The target is an ArsR family transcriptional regulator from the FCB group of bacteria.

Target sequence: MNNSIIEEYKLHANLMKALSHTTRLFIVNELAITPRCVNDLTKMVDVDISTMSKHLSILKNADIVCGKKQGNKIYYELKMKCVLDFFNCANKIIKTK

Starting nanobody, with both chains numbered sequentially: QVQLQESGGGTVQPGGSLKLSCSAAPELFRSAHVMGWFRQAPGQEREFVAGIYRRNDNTYYADSVKGRFTISRDNAMNAVYLQMNSVKAEDTAVYYCAAILLSGDGGFPVPKFYWGQGTQVTVSS

A model of the two together, with the target as the first chain:
């Protein structure tokens, strides 16, 4: 393996950056309930469609969500469900404070 | 103790109507972020059908049931209902009531699902 140690952390850092936004955390929670299209998510959050599409692209590029065509719409669903386990783990420590 | 109890399932002819009811424990009903219905046909994963959000009573439907099914809530009875109209053969499934809480108490909100035992709906001619 010919990678520098720093290169190994870039993937992990990009994953954490993708989750480091209040709107994207909201999206993760709503997609944990059911798959949703961009229009549904936009109605839930007061942002325009282009802003919502950027958030979904960031989550998709980090492999947290995936998109599937269903008719003429793209439905997003949570791919990396283990992020919820991370949140539960963090909550055990945060709530004890 | 049972926190969610479905009723109203049964056999219905194509094009017919059926109303499902879900009675919830009062604390669960008051705390749920979303109350709703999921369904599962044999050999398939459980899929979302309809939901009603506590915050603003907004309703959301799967595309396959839009215009045919209506979800409603009765706060006095701690109940949610699914009115199924113009039913089709593909609506045959076990229907589950769900309450979804965001259990984050000062931390990150994380969805937690509470499920009923399910009620069978069969659409047959």
């Amino acid at each position: 393996m010919n990678n520098s140690i720093i290169e190994e952390y870039k993937l992990h850092a990009n994953l954490m950056k993708a989750l480091s936004h209040t709107t994207r955390l909201f999206i993760v929670n709503e997609l944990a309930i059911t798959p949703r299209c961009v229009n549904d998510l936009t109605k839930m959050v007061d942002v325009d469609i282009s802003t919502m599409s950027k958030h979904l692209s960031i989550l998709k590029n980090a492999d947290i969500v995936c998109g599937k065509k269903q008719g003429n719409k793209i439905y997003y669903e949570l791919k990396m469900k283990c992020v919820l386990d991370f949140f539960n783990c963090a909550n055990k420590i945060i709530k004890t404070k | 103790q049972v926190q969610l109890q479905e009723s109203g399932g049964g056999t219905v002819q194509p094009g017919g109507s059926l109303k499902l009811s879900c009675s919830a424990a009062p604390e669960l009903f008051r705390s749920a972020h979303v109350m709703g219905w999921f369904r599962q046909a044999p050999g398939q994963e459980r899929e979302f059908v309809a939901g009603i959000y506590r915050r603003n009573d907004n309703t959301y439907y799967a595309d396959s049931v839009k215009g045919r099914f209506t979800i409603s809530r009765d706060n006095a009875m701690n109940a949610v209902y699914l009115q199924m109209n113009s039913v089709k053969a593909e609506d045959t499934a076990v229907y589950y009531c769900a309450a979804i809480l965001l259990s984050g108490d000062g931390g990150f909100p994380v969805p937690k699902f509470y499920w009923g035992q399910g009620t069978q709906v069969t659409v047959s001619s």

All structures and binding outcomes here are computational predictions, and none comes from an experiment.

Would Gly107→Phe + Phe108→Ile + Pro109→Leu + Phe113→Gln, all in CDR3, strengthen the nanobody's grip?

Prediction: No, it weakens greatly, and the starting design remains the incumbent. Originally, Phe108 rests against target Phe87, Ala90 and Ile94, Pro109's backbone hydrogen-bonds to target Asn29, and Phe113 covers target Ile33. The mutant has no reliable pose, so its contacts are unknown. Losing both aromatic rings may cost hydrophobic contact.

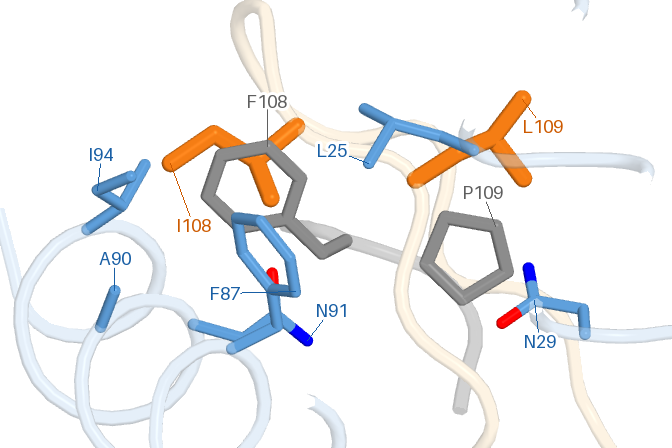
Phe108→Ile and Pro109→Leu near target Asn29, Phe87 and Ile94, with old side chains gray, new ones orange and target residues blue. Here and below, any dashes link polar atoms that lie close in one sampled model; a bond that most other predictions lack is treated as absent in the text.

What is the expected effect of Tyr60→Thr in CDR2 + Gly104→Tyr in CDR3?

Prediction: Diminished binding, with no dependable pose. The incumbent's Tyr60 lies against target Asp40 and Met44, which the shorter threonine may not reach. Gly104 only grazes target Asn91 and Lys95, but a bulky replacement could also disturb the loop.

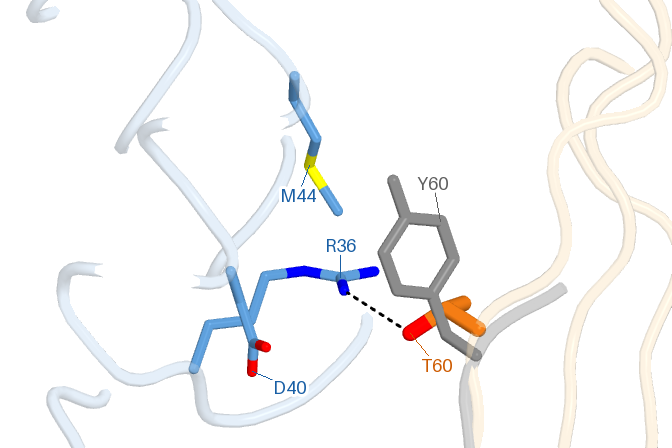
Tyr60→Thr beside target Arg36, Asp40 and Met44.

Is the CDR3 mutant Gly104→Glu + Asp105→Ser + Pro111→Arg a weaker or stronger partner?

Prediction: Weaker, it appears. Arg111 keeps proline's contact with target Asn29, reaches target Ile33 and forms a salt bridge with target Glu30. Glu104 gains a backbone hydrogen bond to target Lys95, while Ser105 largely gives up aspartate's contact there. The binder's His33 loses its hydrogen bond to Glu30, so arginine may be displacing a useful partner.

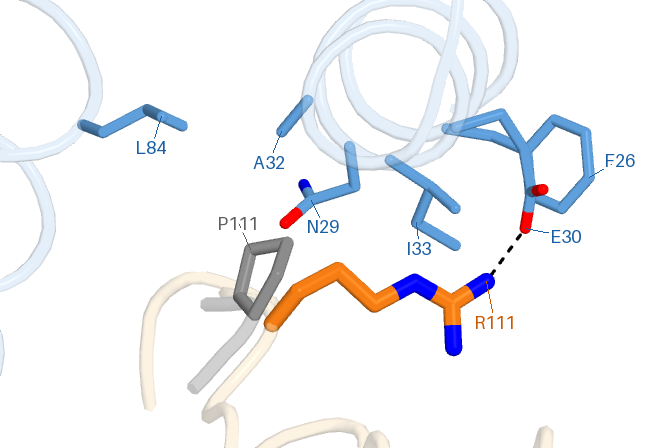
Pro111→Arg near target Asn29, Glu30 and Ile33.

Does Asp105→Ala + Phe108→Trp + Pro111→Gly + Phe113→Met, in CDR3, help or harm binding?

Prediction: It harms binding severely, and placement becomes uncertain. Tryptophan may be too large for Phe108's site beside target Phe87, while glycine removes the rigid proline ring lying against target Asn29. The side chains touching target Lys95 and Ile33 change too, so no single mutation can be blamed.

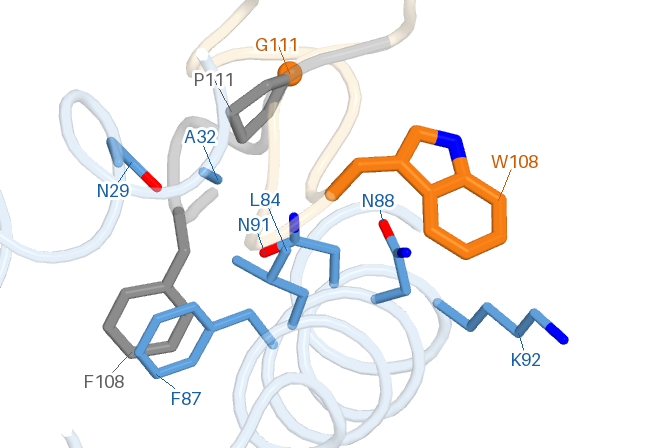
Phe108→Trp and Pro111→Gly, superimposed on the incumbent's pose, near target Asn29, Phe87 and Asn91.

Would Ile100→Val + Phe108→Leu + Pro111→Arg tighten CDR3's hold?

Prediction: No, the hold is far weaker, with no trustworthy pose. Valine shortens the side chain touching target Ile33, and arginine again replaces the proline at target Asn29. Leucine keeps position 108 hydrophobic but may fit target Phe87 and Ala90 less well than a flat ring.

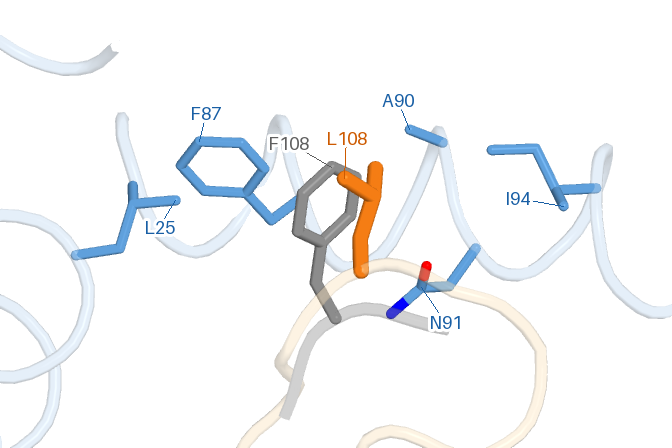
Phe108→Leu beside target Phe87, Ala90 and Ile94.

How is Gly104→Gln + Pro109→His + Val110→Thr, in CDR3, expected to affect binding?

Prediction: It should diminish binding sharply, and the pose is unresolved. The incumbent's Val110 sits against target Phe87 and Asn88. Threonine has a similar shape but swaps a methyl for a hydroxyl, which may be costly to bury. The other mutations could reshape the loop near target Asn29 and Lys95.

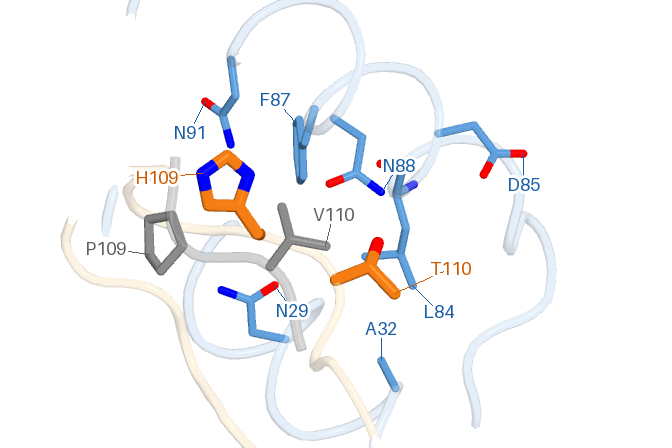
Val110→Thr and Pro109→His, overlaid on the incumbent's pose, near target Asn29, Phe87 and Asn88.

Does His33→Met in CDR1 + Tyr53→His in CDR2 + Gly107→Ser in CDR3 make a weaker or stronger partner?

Prediction: Much weaker, it appears, with no clear binding arrangement. His33 and Tyr53 both hydrogen-bond to target Glu30, and Tyr53 also bonds to target Arg36 and leans on target Met44. Methionine cannot supply that side-chain bond and histidine lacks tyrosine's reach, so this polar network probably suffers. Gly107 has little contact to lose.

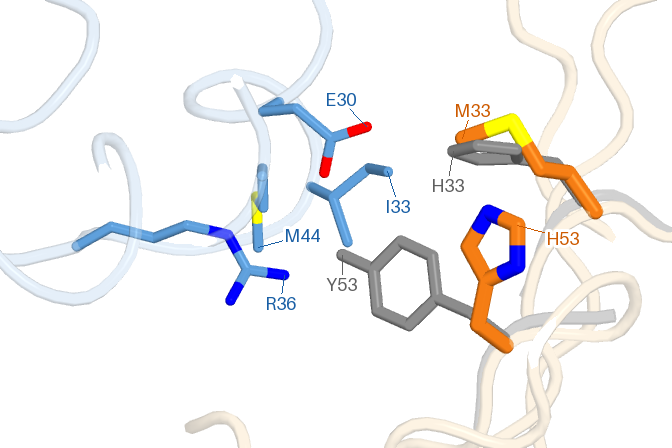
Tyr53→His and His33→Met, placed on the incumbent's pose, around target Glu30, Arg36 and Met44.

Does Val34→Leu in CDR1 + Asp105→Gly + Gly107→Leu in CDR3 help or harm?

Prediction: It helps, and this mutant becomes the incumbent. Val34 and Gly107 only brush the target, whereas Leu34 settles against target Ile33 and Leu107 against target Ile94. Gly105 gives up the contact with target Lys95. Elsewhere, Tyr60 gains contact with target Lys43, and Pro111 with target Ala32. Covering two hydrophobic isoleucines plausibly explains the gain, though neither leucine is tested alone.

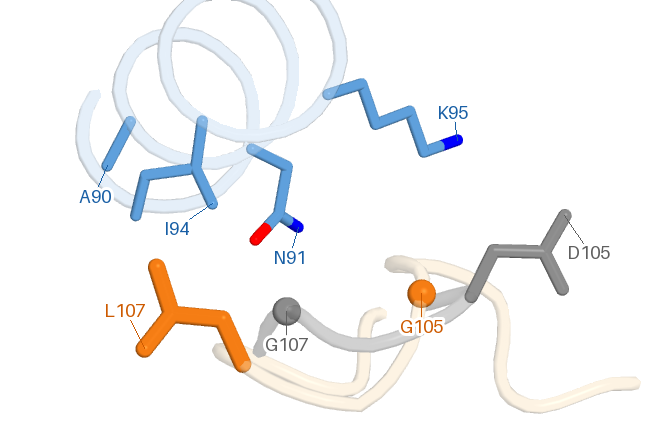
Gly107→Leu and Asp105→Gly near target Asn91, Ile94 and Lys95.

Would His33→Asn in CDR1 + Thr59→Val + Tyr60→Trp in CDR2 + Phe113→Ala in CDR3 strengthen the grip?

Prediction: No, it weakens markedly, and no firm pose emerges. Asparagine may miss His33's bond to target Glu30, and alanine removes the ring covering target Ile33. Tryptophan may crowd Tyr60's site at target Asp40, Lys43 and Met44. Thr59 bonds to Lys43 through its backbone, which valine could in principle preserve.

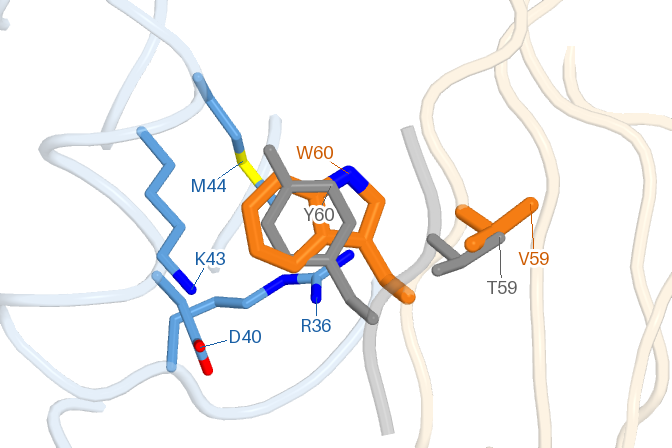
Tyr60→Trp and Thr59→Val beside target Asp40, Lys43 and Met44.

What effect is expected from Val110→Ser + Pro111→Ser + Phe113→Leu in CDR3?

Prediction: Greatly diminished binding, without a credible pose. In the incumbent, Val110 meets target Leu84, Phe87 and Asn88, Pro111 meets target Asn29, Ala32 and Ile33, and Phe113 shares Ile33. Small polar serines and a smaller leucine probably leave this largely nonpolar surface poorly covered.

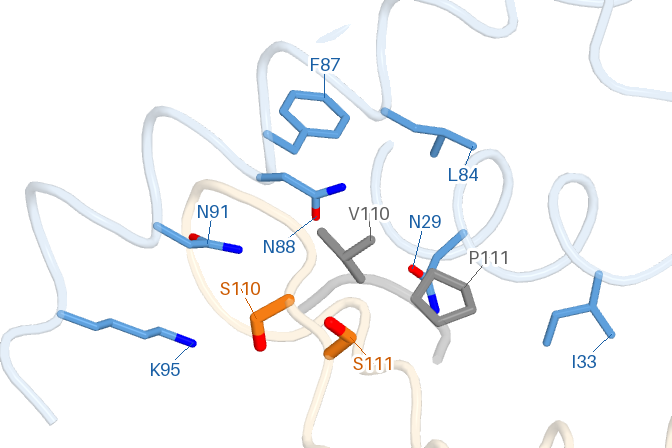
Val110→Ser and Pro111→Ser near target Asn29, Ile33, Leu84 and Phe87.

Is the mutant with Tyr60→Lys in CDR2 + Phe113→Met in CDR3 a weaker or stronger partner?

Prediction: Far weaker, it appears, and its position is uncertain. Lysine might pair with target Asp40, but it also brings positive charge near target Arg36 and Lys43. Both mutations replace rings with flexible chains, which may cover target Met44 and Ile33 less well.

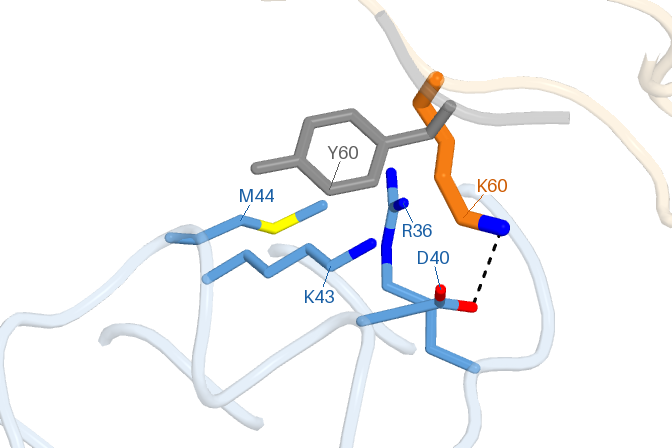
Tyr60→Lys among target Arg36, Asp40, Lys43 and Met44.

Is binding helped or harmed by Leu34→Asn in CDR1 + Leu107→Phe + Pro111→Gly in CDR3?

Prediction: Badly harmed, with no dependable pose. Polar asparagine and tiny glycine replace two nonpolar side chains that touch target Ile33. Phenylalanine remains hydrophobic, but its rigid ring may not fit against target Ile94 as leucine does.

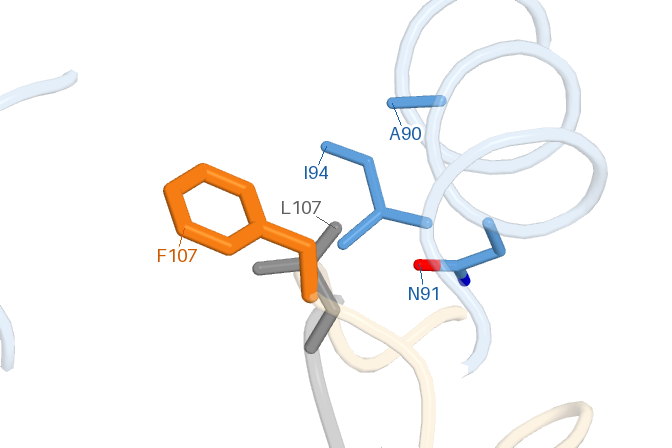
Leu107→Phe beside target Ala90, Asn91 and Ile94.

Would Tyr53→Lys in CDR2 + Gly105→Asn + Leu107→Tyr + Pro109→Leu in CDR3 improve the hold?

Prediction: No, it becomes much weaker, and the pose is undetermined. Lysine is unlikely to reproduce Tyr53's bonds to both target Glu30 and Arg36, and could repel the latter. Tyr107 again offers target Ile94 a bulky ring. Gly105 has no lasting contact and Pro109 bonds through its backbone, so their roles are harder to judge.

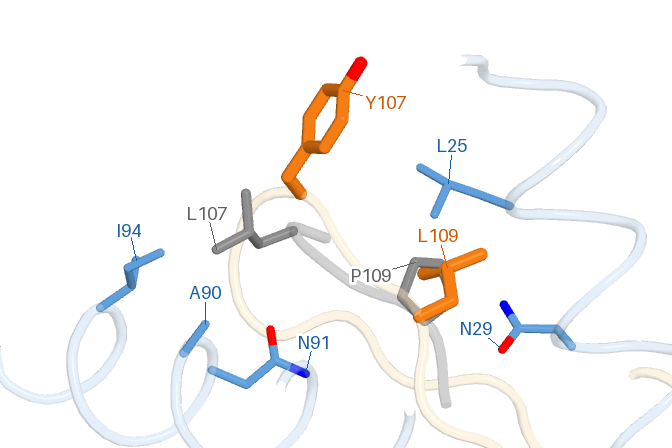
Pro109→Leu and Leu107→Tyr, superimposed on the incumbent's pose, near target Asn29, Asn91 and Ile94.

What should His33→Tyr in CDR1 + Ile100→Val in CDR3 do to binding?

Prediction: Enhance it, making this mutant the incumbent. Tyr33 keeps histidine's hydrogen bond to target Glu30 and also lies against Glu30 and target Ile33. Val100 still touches Ile33, as isoleucine does. The larger ring, combining a hydrogen bond with nonpolar contact, is the likelier source of the gain, although the two mutations are not separated.

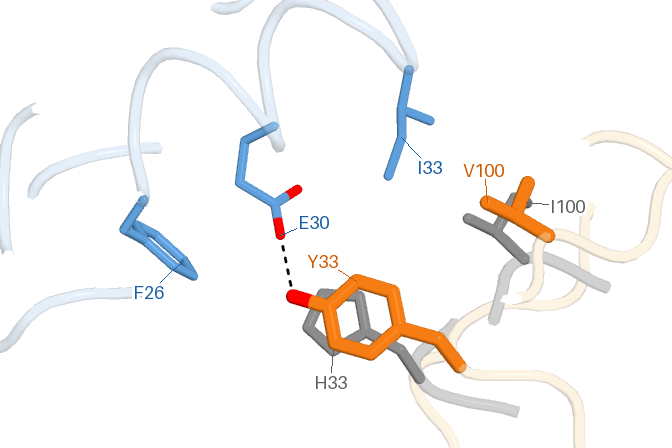
His33→Tyr and Ile100→Val near target Phe26, Glu30 and Ile33.

Does Asp57→Gly in CDR2 + Leu101→Val + Pro109→Leu + Lys112→Ser in CDR3 give a weaker or stronger partner?

Prediction: Stronger, it appears, and it takes over as incumbent. Positions 57, 101 and 112 make no lasting target contact before or after, and Leu109 keeps proline's backbone bond to target Asn29. Nearby, Leu107 gains backbone hydrogen bonds to target Asn91 and Ile94, while Phe108 loses packing against Asn91 and Pro111 against target Ala32. The mutated residues' own contacts do not explain the gain, but the loop may settle more favorably. Pro109→Leu also occurs in two earlier losing mutants, so its effect depends on, or is outweighed by, its companions.

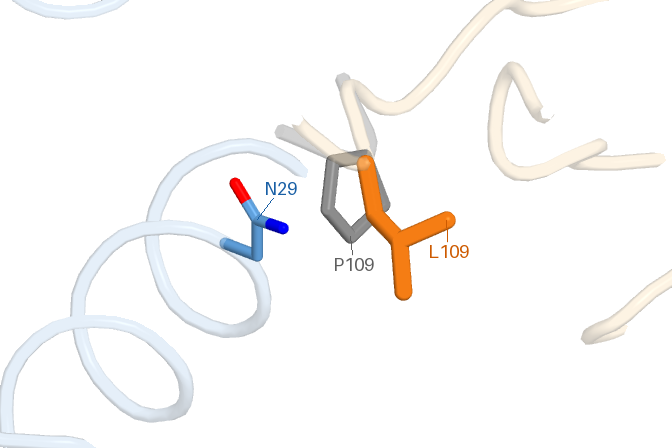
Pro109→Leu beside target Asn29.

Does Gly104→Ala + Gly106→His + Phe108→Thr, in CDR3, help or harm?

Prediction: It harms binding greatly. Ala104 still only skims the target, while His106 turns a glancing touch into real contact with target Lys95. Thr108 keeps the contact with target Phe87 and the backbone bond to target Asn91, but loses target Ala90. Leu107 loses both backbone bonds and its packing on target Ile94. Removing the ring or the flexible glycines probably unseats this stretch.

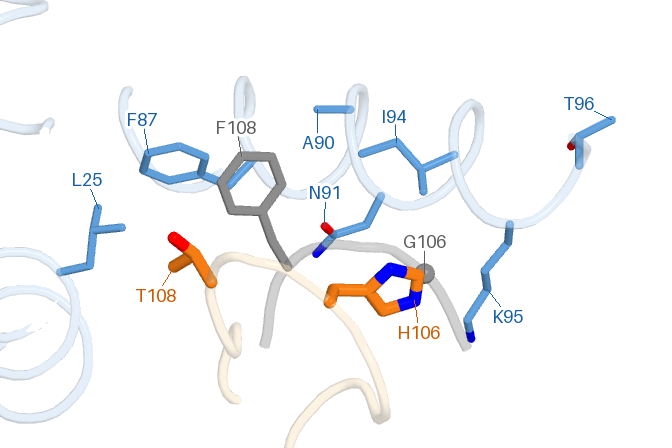
Phe108→Thr and Gly106→His near target Phe87, Ala90, Ile94 and Lys95.

Would Tyr33→Thr in CDR1 + Tyr60→Met in CDR2 + Leu109→Tyr in CDR3 strengthen the grip?

Prediction: No, it weakens greatly, with no reliable pose. Threonine is probably too short to bond to target Glu30 while covering target Ile33, and methionine removes the ring against target Asp40 and Met44. Leu109 bonds to target Asn29 through its backbone, leaving tyrosine's effect there unclear.

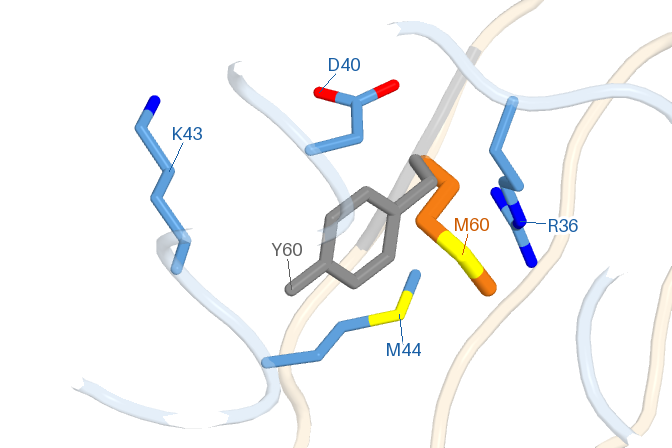
Tyr60→Met, overlaid on the incumbent's pose, beside target Arg36, Asp40 and Met44.

The best design carries His33→Tyr + Val34→Leu + Asp57→Gly + Ile100→Val + Leu101→Val + Asp105→Gly + Gly107→Leu + Pro109→Leu + Lys112→Ser. It is predicted to bind far better than the starting nanobody, with a confidently modelled interface.

Final sequence: QVQLQESGGGTVQPGGSLKLSCSAAPELFRSAYLMGWFRQAPGQEREFVAGIYRRNGNTYYADSVKGRFTISRDNAMNAVYLQMNSVKAEDTAVYYCAAVVLSGGGLFLVPSFYWGQGTQVTVSS

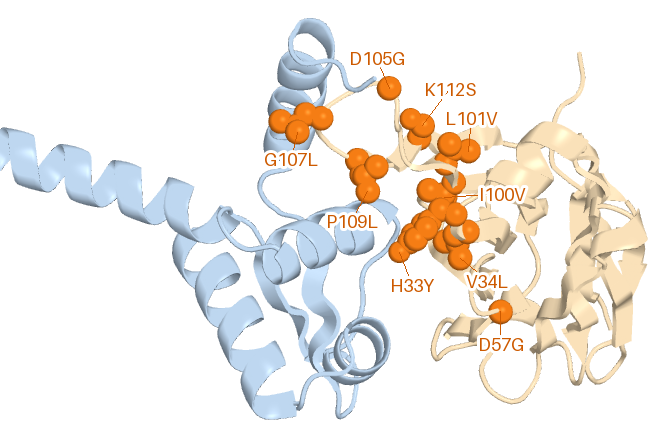
The final complex, with the target pale blue, the binder pale orange and side chains that differ from the start as orange spheres.

For this target, the predictions favor nonpolar cover on two patches. Target Ile33 is surrounded by the binder's Tyr33, Leu34, Val100, Pro111 and Phe113. The patch around target Phe87, Ala90 and Ile94 takes leucine at binder position 107, phenylalanine at 108 and valine at 110, with CDR3 backbone bonds to target Asn29, Asn91 and Ile94.

At the polar sites, the predictions favor tyrosines: binder positions 33 and 53 bond to target Glu30, 53 also bonds to target Arg36, and 60 rests on target Asp40 and Met44. The framework contributes through Phe48 against target Thr34 and through Asp63, which pairs with target Lys73 and bonds to target Tyr75.

They disfavor replacing the binder's Tyr53, Tyr60, Phe108, Pro111 or Phe113, making position 34 or 110 polar, putting a ring at 107, or enlarging Gly104. Every mutant doing so fares worse, though always alongside other mutations, so these cautions are inferences from combinations.